# Fitting a nanobody to the FliJ helices

Target, the flagellar protein FliJ from Listeria (possibly one domain of it): MKGATEMNKVDEITRQINCLSEEICETENAQHQLKRTEEALVMHFHRKKKFFNSMQIYWRTGDMANRIADRILQLQREENKTMDCLAEQQTGVRRQILALEIKEDELYRARKKAWEEDE

Starting nanobody: QVQLVESGGGLVQAGGSLRLSCAASGSVSGAGEMGWYRQAPGKERELVAAITSRGRTDYADSVKGRFTISRDNAKNTVYLQMNSLKPEDTAVYYCNFVRIVNPDDPDDVETYWGKGTPVTVSS

Predicted structure:
């Protein structure tokens, strides 16, 4: 059954292309969400640093000043760890988009070949 | 076995424009991402703009609306049109090419860097 076999093979590849296009869209949405998260975290850490800096002005010497300085150092370490983790996730999403594009190109070529061979 | 050659950097006044070019040579067949990173003295290297072989782009927020990345897949060349330049854009600009070796393992990548082209924006 030439017509039924041709539709089944081309139809299956078309279904896979559509699934990949949806996955690419979802991955791009995740990339945009990671950018929004980055912006929110930058603002979050900025506000926290501003708060501790104001406390540092009020408590300039003594035990409280030393405790505030230690908290500022801890905050810097927390920021670095958080932003590094986010950067790793952003890199992963970029690589996933590339991998999905390669698969999409392979499927387009396979569908074109399937269409031509069944003619 | 991929070489990247940047051109188009230089000195420009604030508000001016420059166009960077990066040509890839060697074994450059297949899909990949080309882009531009920059590094100012005392700062970490940061993404400026990237473009995939299918034309998907990503821009740093600091350059959106001012910079445009484009790609000529036939020439394996990426371009960065930089408009409305600010002194804060002063950096060495590096071309980058990333290729996925195995699409079932996106962490298996080949990464290539150019030597860099300095851009100075004076006030």
């Amino acid at each position: 059954m030439k017509g039924a076999t041709e539709m089944n093979k081309v139809d299956e590849i078309t279904r896979q292309i559509n699934c990949l296009s949806e996955e690419i869209c979802e991955t791009e949405n995740a990339q945009h969400q990671l950018k929004r998260t980055e912006e929110a975290l930058v603002m979050h850490f900025h506000r926290k640093k501003k708060f501790f800096n104001s406390m540092q002005i009020y408590w300039r010497t003594g035990d409280m000043a030393n405790r505030i300085a230690d908290r500022i150092l801890q905050l810097q370490r927390e920021e670095n760890k958080t932003m590094d983790c986010l950067a790793e996730q952003q890199t992963g999403v970029r690589r996933q988009i590339l991998a999905l594009e390669i698969k999409e190109d392979e499927l387009y070529r396979a569908r074109k070949k399937a269409w031509e061979e069944d003619e | 076995q991929v070489q990247l050659v940047e051109s188009g950097g230089g000195l420009v006044q604030a508000g001016g424009s420059l166009r960077l070019s990066c040509a890839a040579s060697g074994s450059v067949s297949g899909a990949g991402e080309m882009g531009w990173y920059r590094q100012a003295p005392g700062k970490e290297r940061e993404l400026v703009a990237a473009i995939t072989s299918r034309g998907r782009t990503d821009y740093a927020d600091s350059v959106k609306g001012r910079f445009t990345i484009s790609r000529d897949n036939a020439k394996n060349t990426v371009y960065l049109q930089m408009n409305s330049l600010k002194p804060e854009d002063t950096a060495v600009y590096y071309c980058n090419f990333v290729r996925i070796v195995n699409p079932d393992d996106p962490d298996d990548v080949e990464t290539y860097w150019g030597k860099g082209t300095p851009v100075t924006v004076s006030s």

Both chains are numbered sequentially. Every structure and every binding outcome described here is computed, not measured.

The site lies on target helices, along two stretches: Glu28 to Val42 and Gln90 to Asp105. It mixes acids (Glu28, Glu101, Glu104, Asp105), bases (Lys35, Arg94, Arg95, Lys103) and greasy residues (Ile97, Leu98, Ala99, Ile102). The nanobody meets it with its three binding loops, CDR1 to CDR3. At the start, binder Arg54 and Arg56 in CDR2 pair with target acids, Asp58 pairs with Lys35 and Arg94, and CDR3 lies along Arg95 to Lys103.

## 1. Arg54 to Asn with Val98 to His

Problem: This candidate changes CDR2 by Arg54 to Asn and CDR3 by Val98 to His. Can the interface accept both?

Solution: The pair is predicted to be severely damaging, so neither replacement is kept. Arg54 packs on target Glu101 and forms salt bridges with Glu104 and Asp105, while Val98 packs on Leu98. The new model is too uncertain to read contacts from. Asn is neutral and cannot replace those salt bridges, a likely part of the loss.

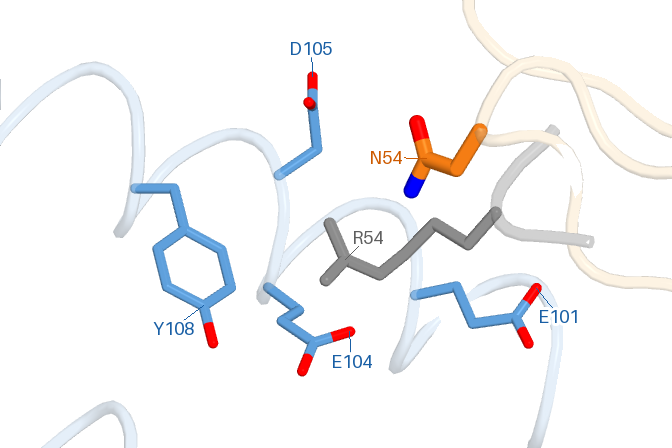
Close-up of Arg54 to Asn, old side chain in gray and new one in orange, with target Glu101, Glu104, Asp105 and Tyr108 in blue. Each close-up shows one of several predicted models, with close polar atoms joined by dashes; some don't hold up in repeat predictions, and the text doesn't count them.

## 2. Val28 to Thr with Ile100 to Val

Problem: Here the replacements are Val28 to Thr in CDR1 and Ile100 to Val in CDR3. Does either matter?

Solution: Predicted binding is essentially unchanged, and the starting design remains the best design so far. Residue 28 has no steady target contact before or after. Ile100 packs on Arg95, Leu98 and Ile102; Val100 keeps the last two and touches Ala99 instead of Arg95. Both side chains are greasy and similar in size, which probably explains the tolerance.

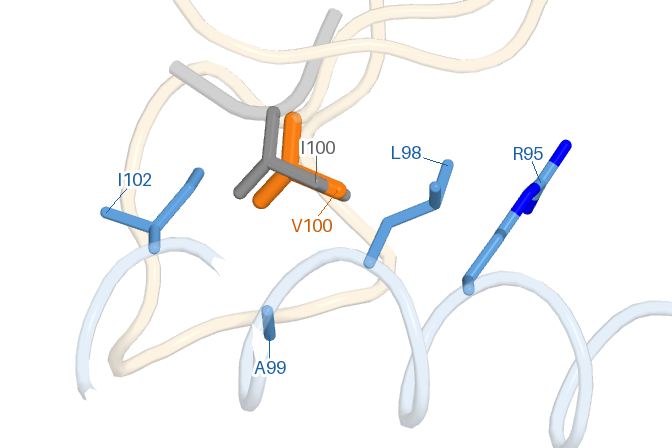
Close-up of Ile100 to Val with target Arg95, Leu98, Ala99 and Ile102.

## 3. Thr52 to Ser with Asp58 to Tyr

Problem: Two CDR2 positions change, Thr52 to Ser and Asp58 to Tyr. What happens when a charged residue becomes an aromatic one?

Solution: The candidate is predicted to be advantageous, and both replacements are carried forward. Thr52 loses its hydrogen bond to Glu101, leaving Ser52 only lightly in touch with Leu98 and Glu101. Asp58 gives up salt bridges with Lys35 and Arg94, while Tyr58 packs on Gln31 and Arg94. Elsewhere, Ala31 now packs on Ile102 and Arg54 hydrogen-bonds to the backbone of Glu101. Tyr's larger surface may help, but the two effects cannot be separated.

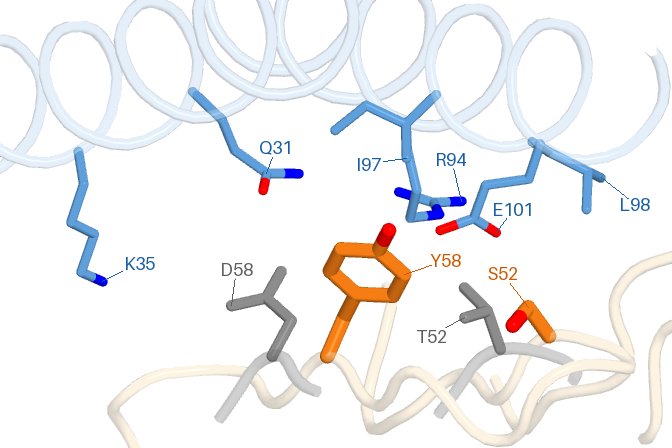
Close-up of Asp58 to Tyr and Thr52 to Ser with target Gln31, Lys35, Arg94, Ile97, Leu98 and Glu101.

## 4. Gly32 to Val with Arg56 to Gly

Problem: One replacement adds a side chain in CDR1, Gly32 to Val; the other removes one in CDR2, Arg56 to Gly. How do they balance?

Solution: The candidate is expected to be a much weaker binder and is dropped. Val32 does gain packing on Leu98 and Ile102. Arg56, however, has salt bridges with Glu28 and Glu101 and packs on Ile97, and Gly56 reaches nothing steadily. Arg54 also loses its salt bridge with Glu101. Losing the positive charge at 56 plausibly outweighs the greasy gain.

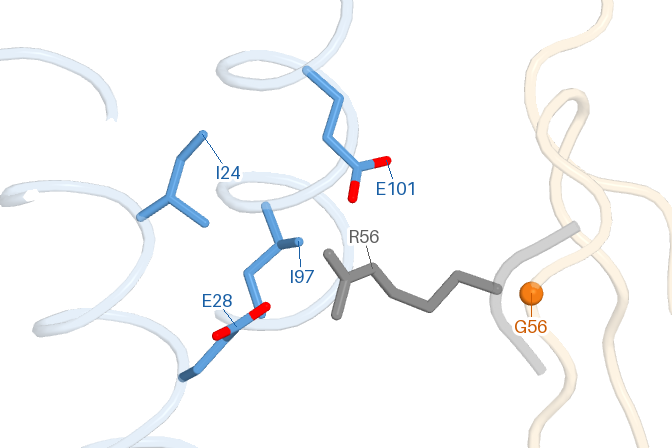
Close-up of Arg56 to Gly with target Ile24, Glu28, Ile97 and Glu101.

## 5. Ser52 to Lys with Arg56 to Ser

Problem: Within CDR2, Ser52 to Lys adds a positive charge and Arg56 to Ser removes one. Can the charge move?

Solution: Predicted binding is greatly reduced, and the best design so far stands. Ser52 only grazes Leu98 and Glu101, whereas Arg56 holds Glu28 and Glu101. No reliable placement emerges for the new side chains. Ser56 is neutral and cannot form those salt bridges, which may contribute; the role of Lys52 stays unclear.

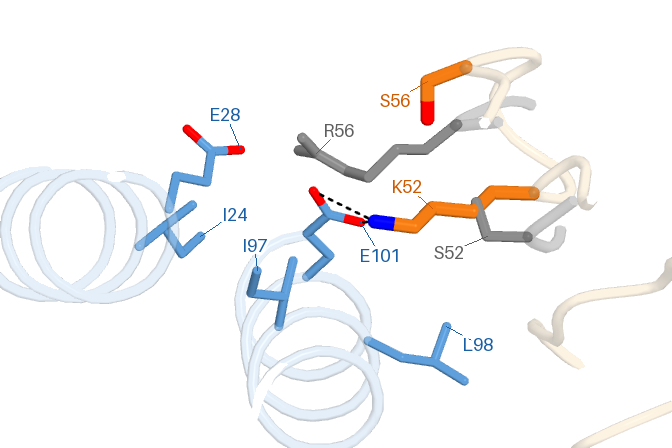
Close-up of Arg56 to Ser and Ser52 to Lys with target Ile24, Glu28, Ile97, Leu98 and Glu101.

## 6. Tyr58 to Asp with Val98 to Glu

Problem: This candidate puts an acid in each of two loops, with Tyr58 to Asp in CDR2 and Val98 to Glu in CDR3. Do they suit the site?

Solution: Together they are predicted to be strongly damaging, and neither is kept. Tyr58 packs on Gln31 and Arg94, and Val98 on Arg95. The modelled complex becomes too unsure to show what replaces this. Acids near arginines would seem reasonable, so charge alone does not explain the result.

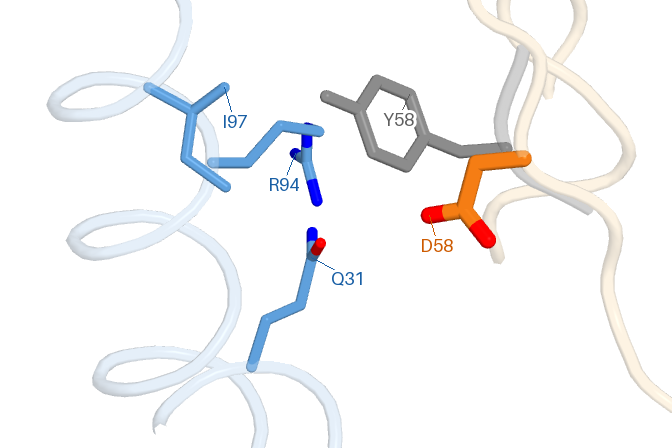
Close-up of Tyr58 to Asp with target Gln31, Arg94 and Ile97.

## 7. Arg56 to Phe with Pro106 to Asn

Problem: Arg56 to Phe brings an aromatic ring to CDR2, while Pro106 to Asn brings a polar side chain to CDR3. Is bulk at 56 enough?

Solution: The answer appears to be no: the candidate is expected to be a far weaker binder, and it is set aside. Arg56 pairs with Glu28 and Glu101, and Pro106 packs on Arg95 and Gln96. The new contacts cannot be read with confidence. Phe is large but uncharged, so it cannot pair with the two acids, a probable factor.

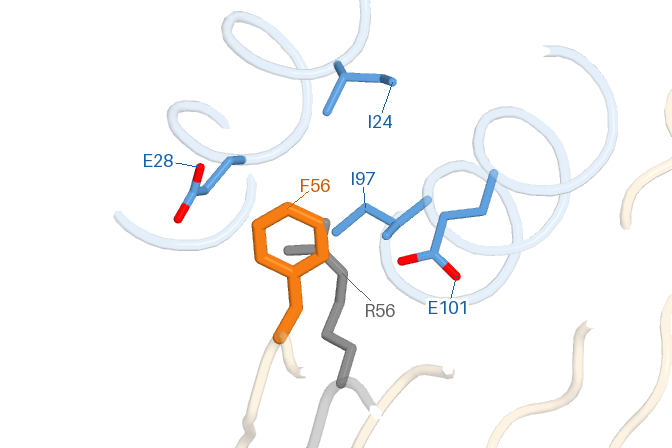
Close-up of Arg56 to Phe with target Ile24, Glu28, Ile97 and Glu101.

## 8. Ala31 to Pro with Gly32 to Asn

Problem: Neighboring CDR1 residues change, Ala31 to Pro and Gly32 to Asn. What does this do to the loop's fit?

Solution: Predicted binding is improved, and both replacements join the best design so far. Yet direct contacts hardly move: residue 31 still packs on Ile102, and residue 32 still just brushes Leu98. Ile100 gains packing on Arg95. These contacts do not fully explain the improvement, nor show which replacement matters more.

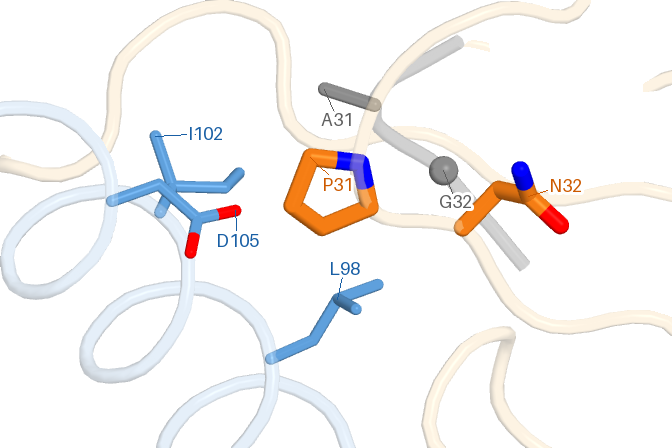
Close-up of Ala31 to Pro and Gly32 to Asn with target Leu98, Ile102 and Asp105.

## 9. Arg54 to Leu with Pro106 to Phe

Problem: Two greasy side chains enter, through Arg54 to Leu in CDR2 and Pro106 to Phe in CDR3. Can they serve in place of the originals?

Solution: The candidate is predicted to be damaging and is not adopted. Leu54 packs on Glu101 and Ile102 but loses the salt bridges with Glu104 and Asp105. Phe106 keeps Gln96 and Ala99 but not Arg95. New contacts elsewhere, including Tyr37 hydrogen-bonding to Arg94, do not compensate. Leu's lack of charge beside these acids is a likely contributor.

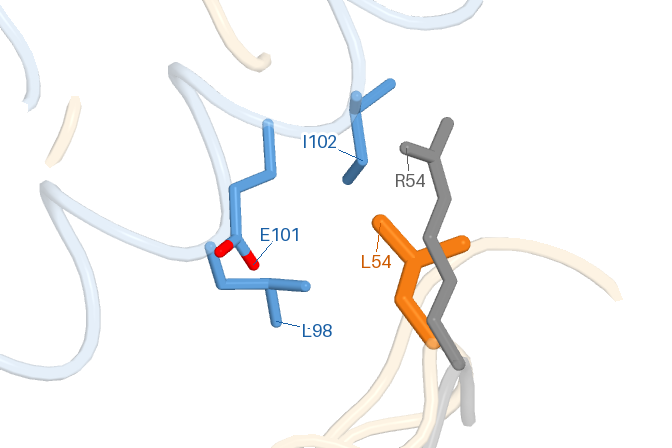
Close-up of Arg54 to Leu, with the old binder laid onto the new pose and target Leu98, Glu101 and Ile102 shown.

## 10. Val98 to Glu with Ile100 to Val

Problem: In CDR3, Val98 to Glu swaps a greasy residue for an acid, and Ile100 to Val trims another. How does the loop respond?

Solution: This candidate is expected to be a stronger binder, and both replacements are carried forward. Val98 packs on Arg95; Glu98 forms a salt bridge with it. Val100 keeps all of Ile100's partners: Arg95, Leu98, Ala99 and Ile102. Asp107 also gains a salt bridge with Arg95, though Tyr58 loses its packing on Gln31 and Arg94. The opposite charges of Glu98 and Arg95 probably help, but the pair is not separated here.

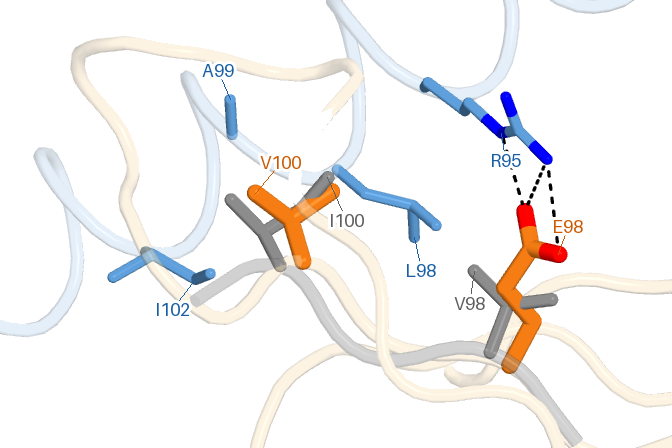
Close-up of Ile100 to Val and Val98 to Glu with target Arg95, Leu98, Ala99 and Ile102.

## 11. Arg56 to Lys with Glu98 to Asp

Problem: Both replacements preserve charge: Arg56 to Lys in CDR2 and Glu98 to Asp in CDR3. Is charge sufficient?

Solution: Predicted binding is reduced, so Arg56 and Glu98 stay. Lys56 has salt bridges with Glu28 and Glu101 but loses packing on Ile97, and Asp98 still pairs with Arg95. Meanwhile, Val100 loses its packing on Arg95 and Asp107 its salt bridge there. Side-chain size seems to matter as well as charge, at one position or both.

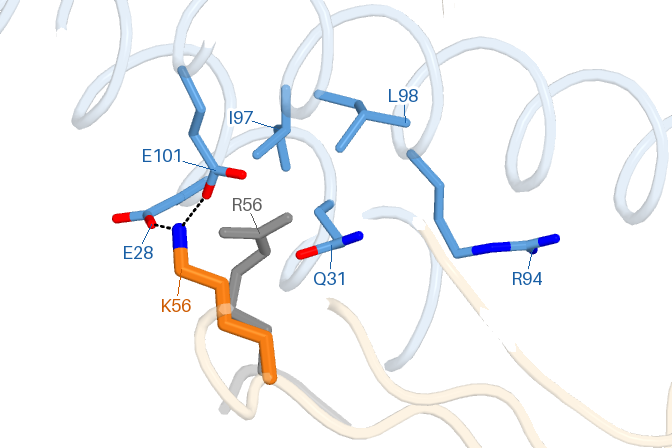
Close-up of Arg56 to Lys with target Glu28, Gln31, Arg94, Ile97, Leu98 and Glu101.

## 12. Pro103 to Asp with Pro106 to Ile

Problem: Two CDR3 prolines are replaced, Pro103 to Asp and Pro106 to Ile. Does the loop need them?

Solution: The candidate is predicted to be damaging, and both prolines remain. Asp103 still packs on Ala99, Ile102 and Lys103 but now sits near the like charge of target Glu106. Ile106 trades Ala99 for Gly92 while keeping Arg95 and Gln96. Val100 loses Ala99 and Ile102, and Arg54 its salt bridge with Glu101. Repulsion between Asp103 and Glu106 may contribute.

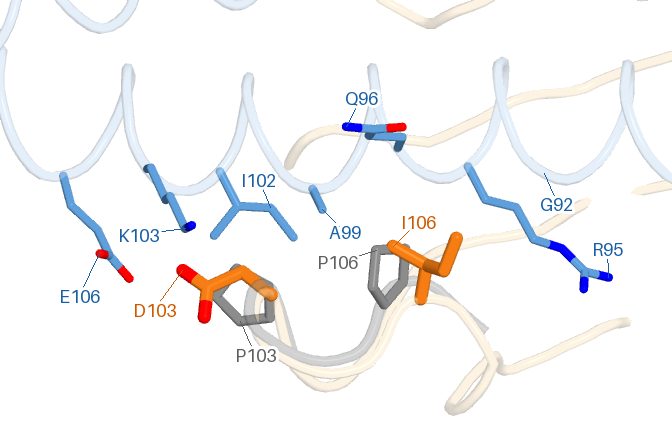
Close-up of Pro103 to Asp and Pro106 to Ile with target Gly92, Arg95, Gln96, Ala99, Ile102, Lys103 and Glu106.

## 13. Asn32 to Ile with Tyr58 to Thr

Problem: Asn32 to Ile makes CDR1 greasier, and Tyr58 to Thr removes an aromatic ring from CDR2. Are these positions flexible?

Solution: As a pair, they are expected to give a much weaker binder, and neither is retained. Asn32 only skims Leu98, and Tyr58 lightly touches Glu38, Gln90 and Arg94. The new arrangement is not modelled reliably. Such slight contacts do not account for so large a predicted loss.

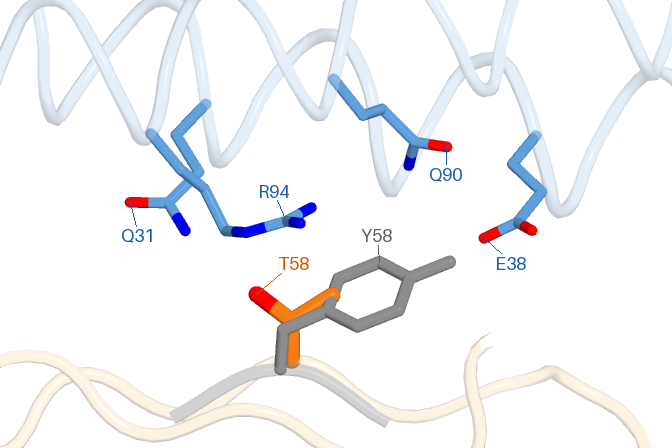
Close-up of Tyr58 to Thr, with the variant laid onto the earlier design's pose and target Gln31, Glu38, Gln90 and Arg94 shown.

## 14. Arg56 to Ser with Asp104 to Thr

Problem: Two charged residues become small neutral ones, Arg56 to Ser in CDR2 and Asp104 to Thr in CDR3. Can the interface spare them?

Solution: Predicted binding is reduced, and the best design so far is unchanged. Arg56's salt bridge with Glu101 and its packing on Glu28 and Ile97 give way to a faint touch on Gln31. Asp104's salt bridge with Lys103 disappears, as does Asp107's with Arg95. The lost charge pairing is a plausible cause, shared between the replacements.

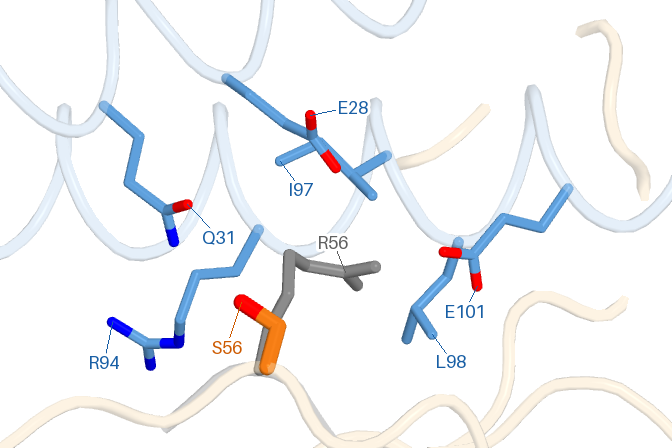
Close-up of Arg56 to Ser with target Glu28, Gln31, Arg94, Ile97, Leu98 and Glu101.

## 15. Val100 to Pro with Pro103 to Gln

Problem: In CDR3, Val100 to Pro adds a proline and Pro103 to Gln takes one away. Does the loop still fit?

Solution: The candidate is expected to be a weaker binder and is not carried forward. Pro100 keeps Leu98 and Ile102 but loses Arg95 and Ala99. Gln103 keeps Ile102 and Lys103 but also loses Ala99. The thinner packing around Ala99 may explain part of the drop.

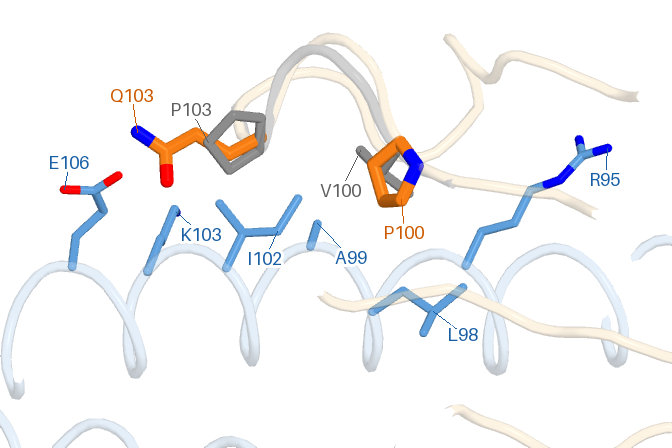
Close-up of Val100 to Pro and Pro103 to Gln with target Arg95, Leu98, Ala99, Ile102, Lys103 and Glu106.

## The best design overall

The best design overall is the candidate with Glu98 and Val100, which also carries Pro31, Asn32, Ser52 and Tyr58. It is predicted to bind far better than the starting design.

Final sequence: QVQLVESGGGLVQAGGSLRLSCAASGSVSGPNEMGWYRQAPGKERELVAAISSRGRTYYADSVKGRFTISRDNAKNTVYLQMNSLKPEDTAVYYCNFERVVNPDDPDDVETYWGKGTPVTVSS

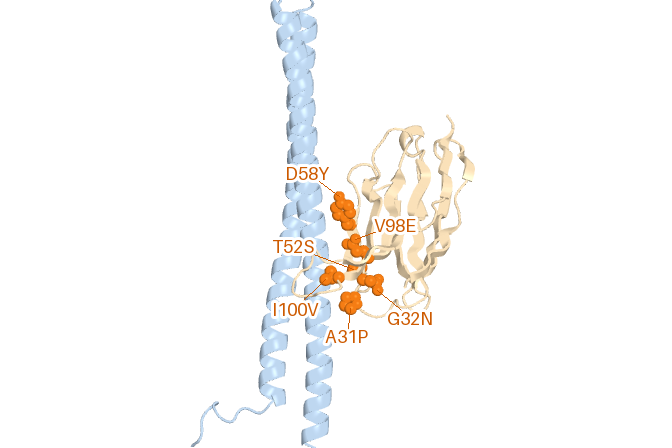
The whole final complex, target in pale blue and binder in pale orange, with side chains that differ from the start as orange spheres.

## What this target wants from a binder

In CDR2, the predictions favor arginine at 54 and 56, facing target acids around Glu101. Neutral replacements at either position always accompany a predicted loss, and even Lys56 comes with one, though every test includes a second change. Tyr58 is favored over Asp or Thr, but its contacts do not say why.

In CDR3, they favor an acid at 98 to meet Arg95, with Glu preferred to Asp in the combinations tried. Position 100 suits a modest greasy side chain: Ile and Val both work, while Pro appears in a weaker candidate. Pro103 and Pro106 are best kept, since every candidate replacing either is predicted to be weaker. Asp104 is worth keeping for its salt bridge with Lys103.

In CDR1, Pro31 with Asn32 is favored as a pair. The main things to avoid are neutral side chains where arginine meets the target's acids, and an added acid at 103, near Glu106. Because replacements are tested in pairs, these are leanings rather than rules for single positions.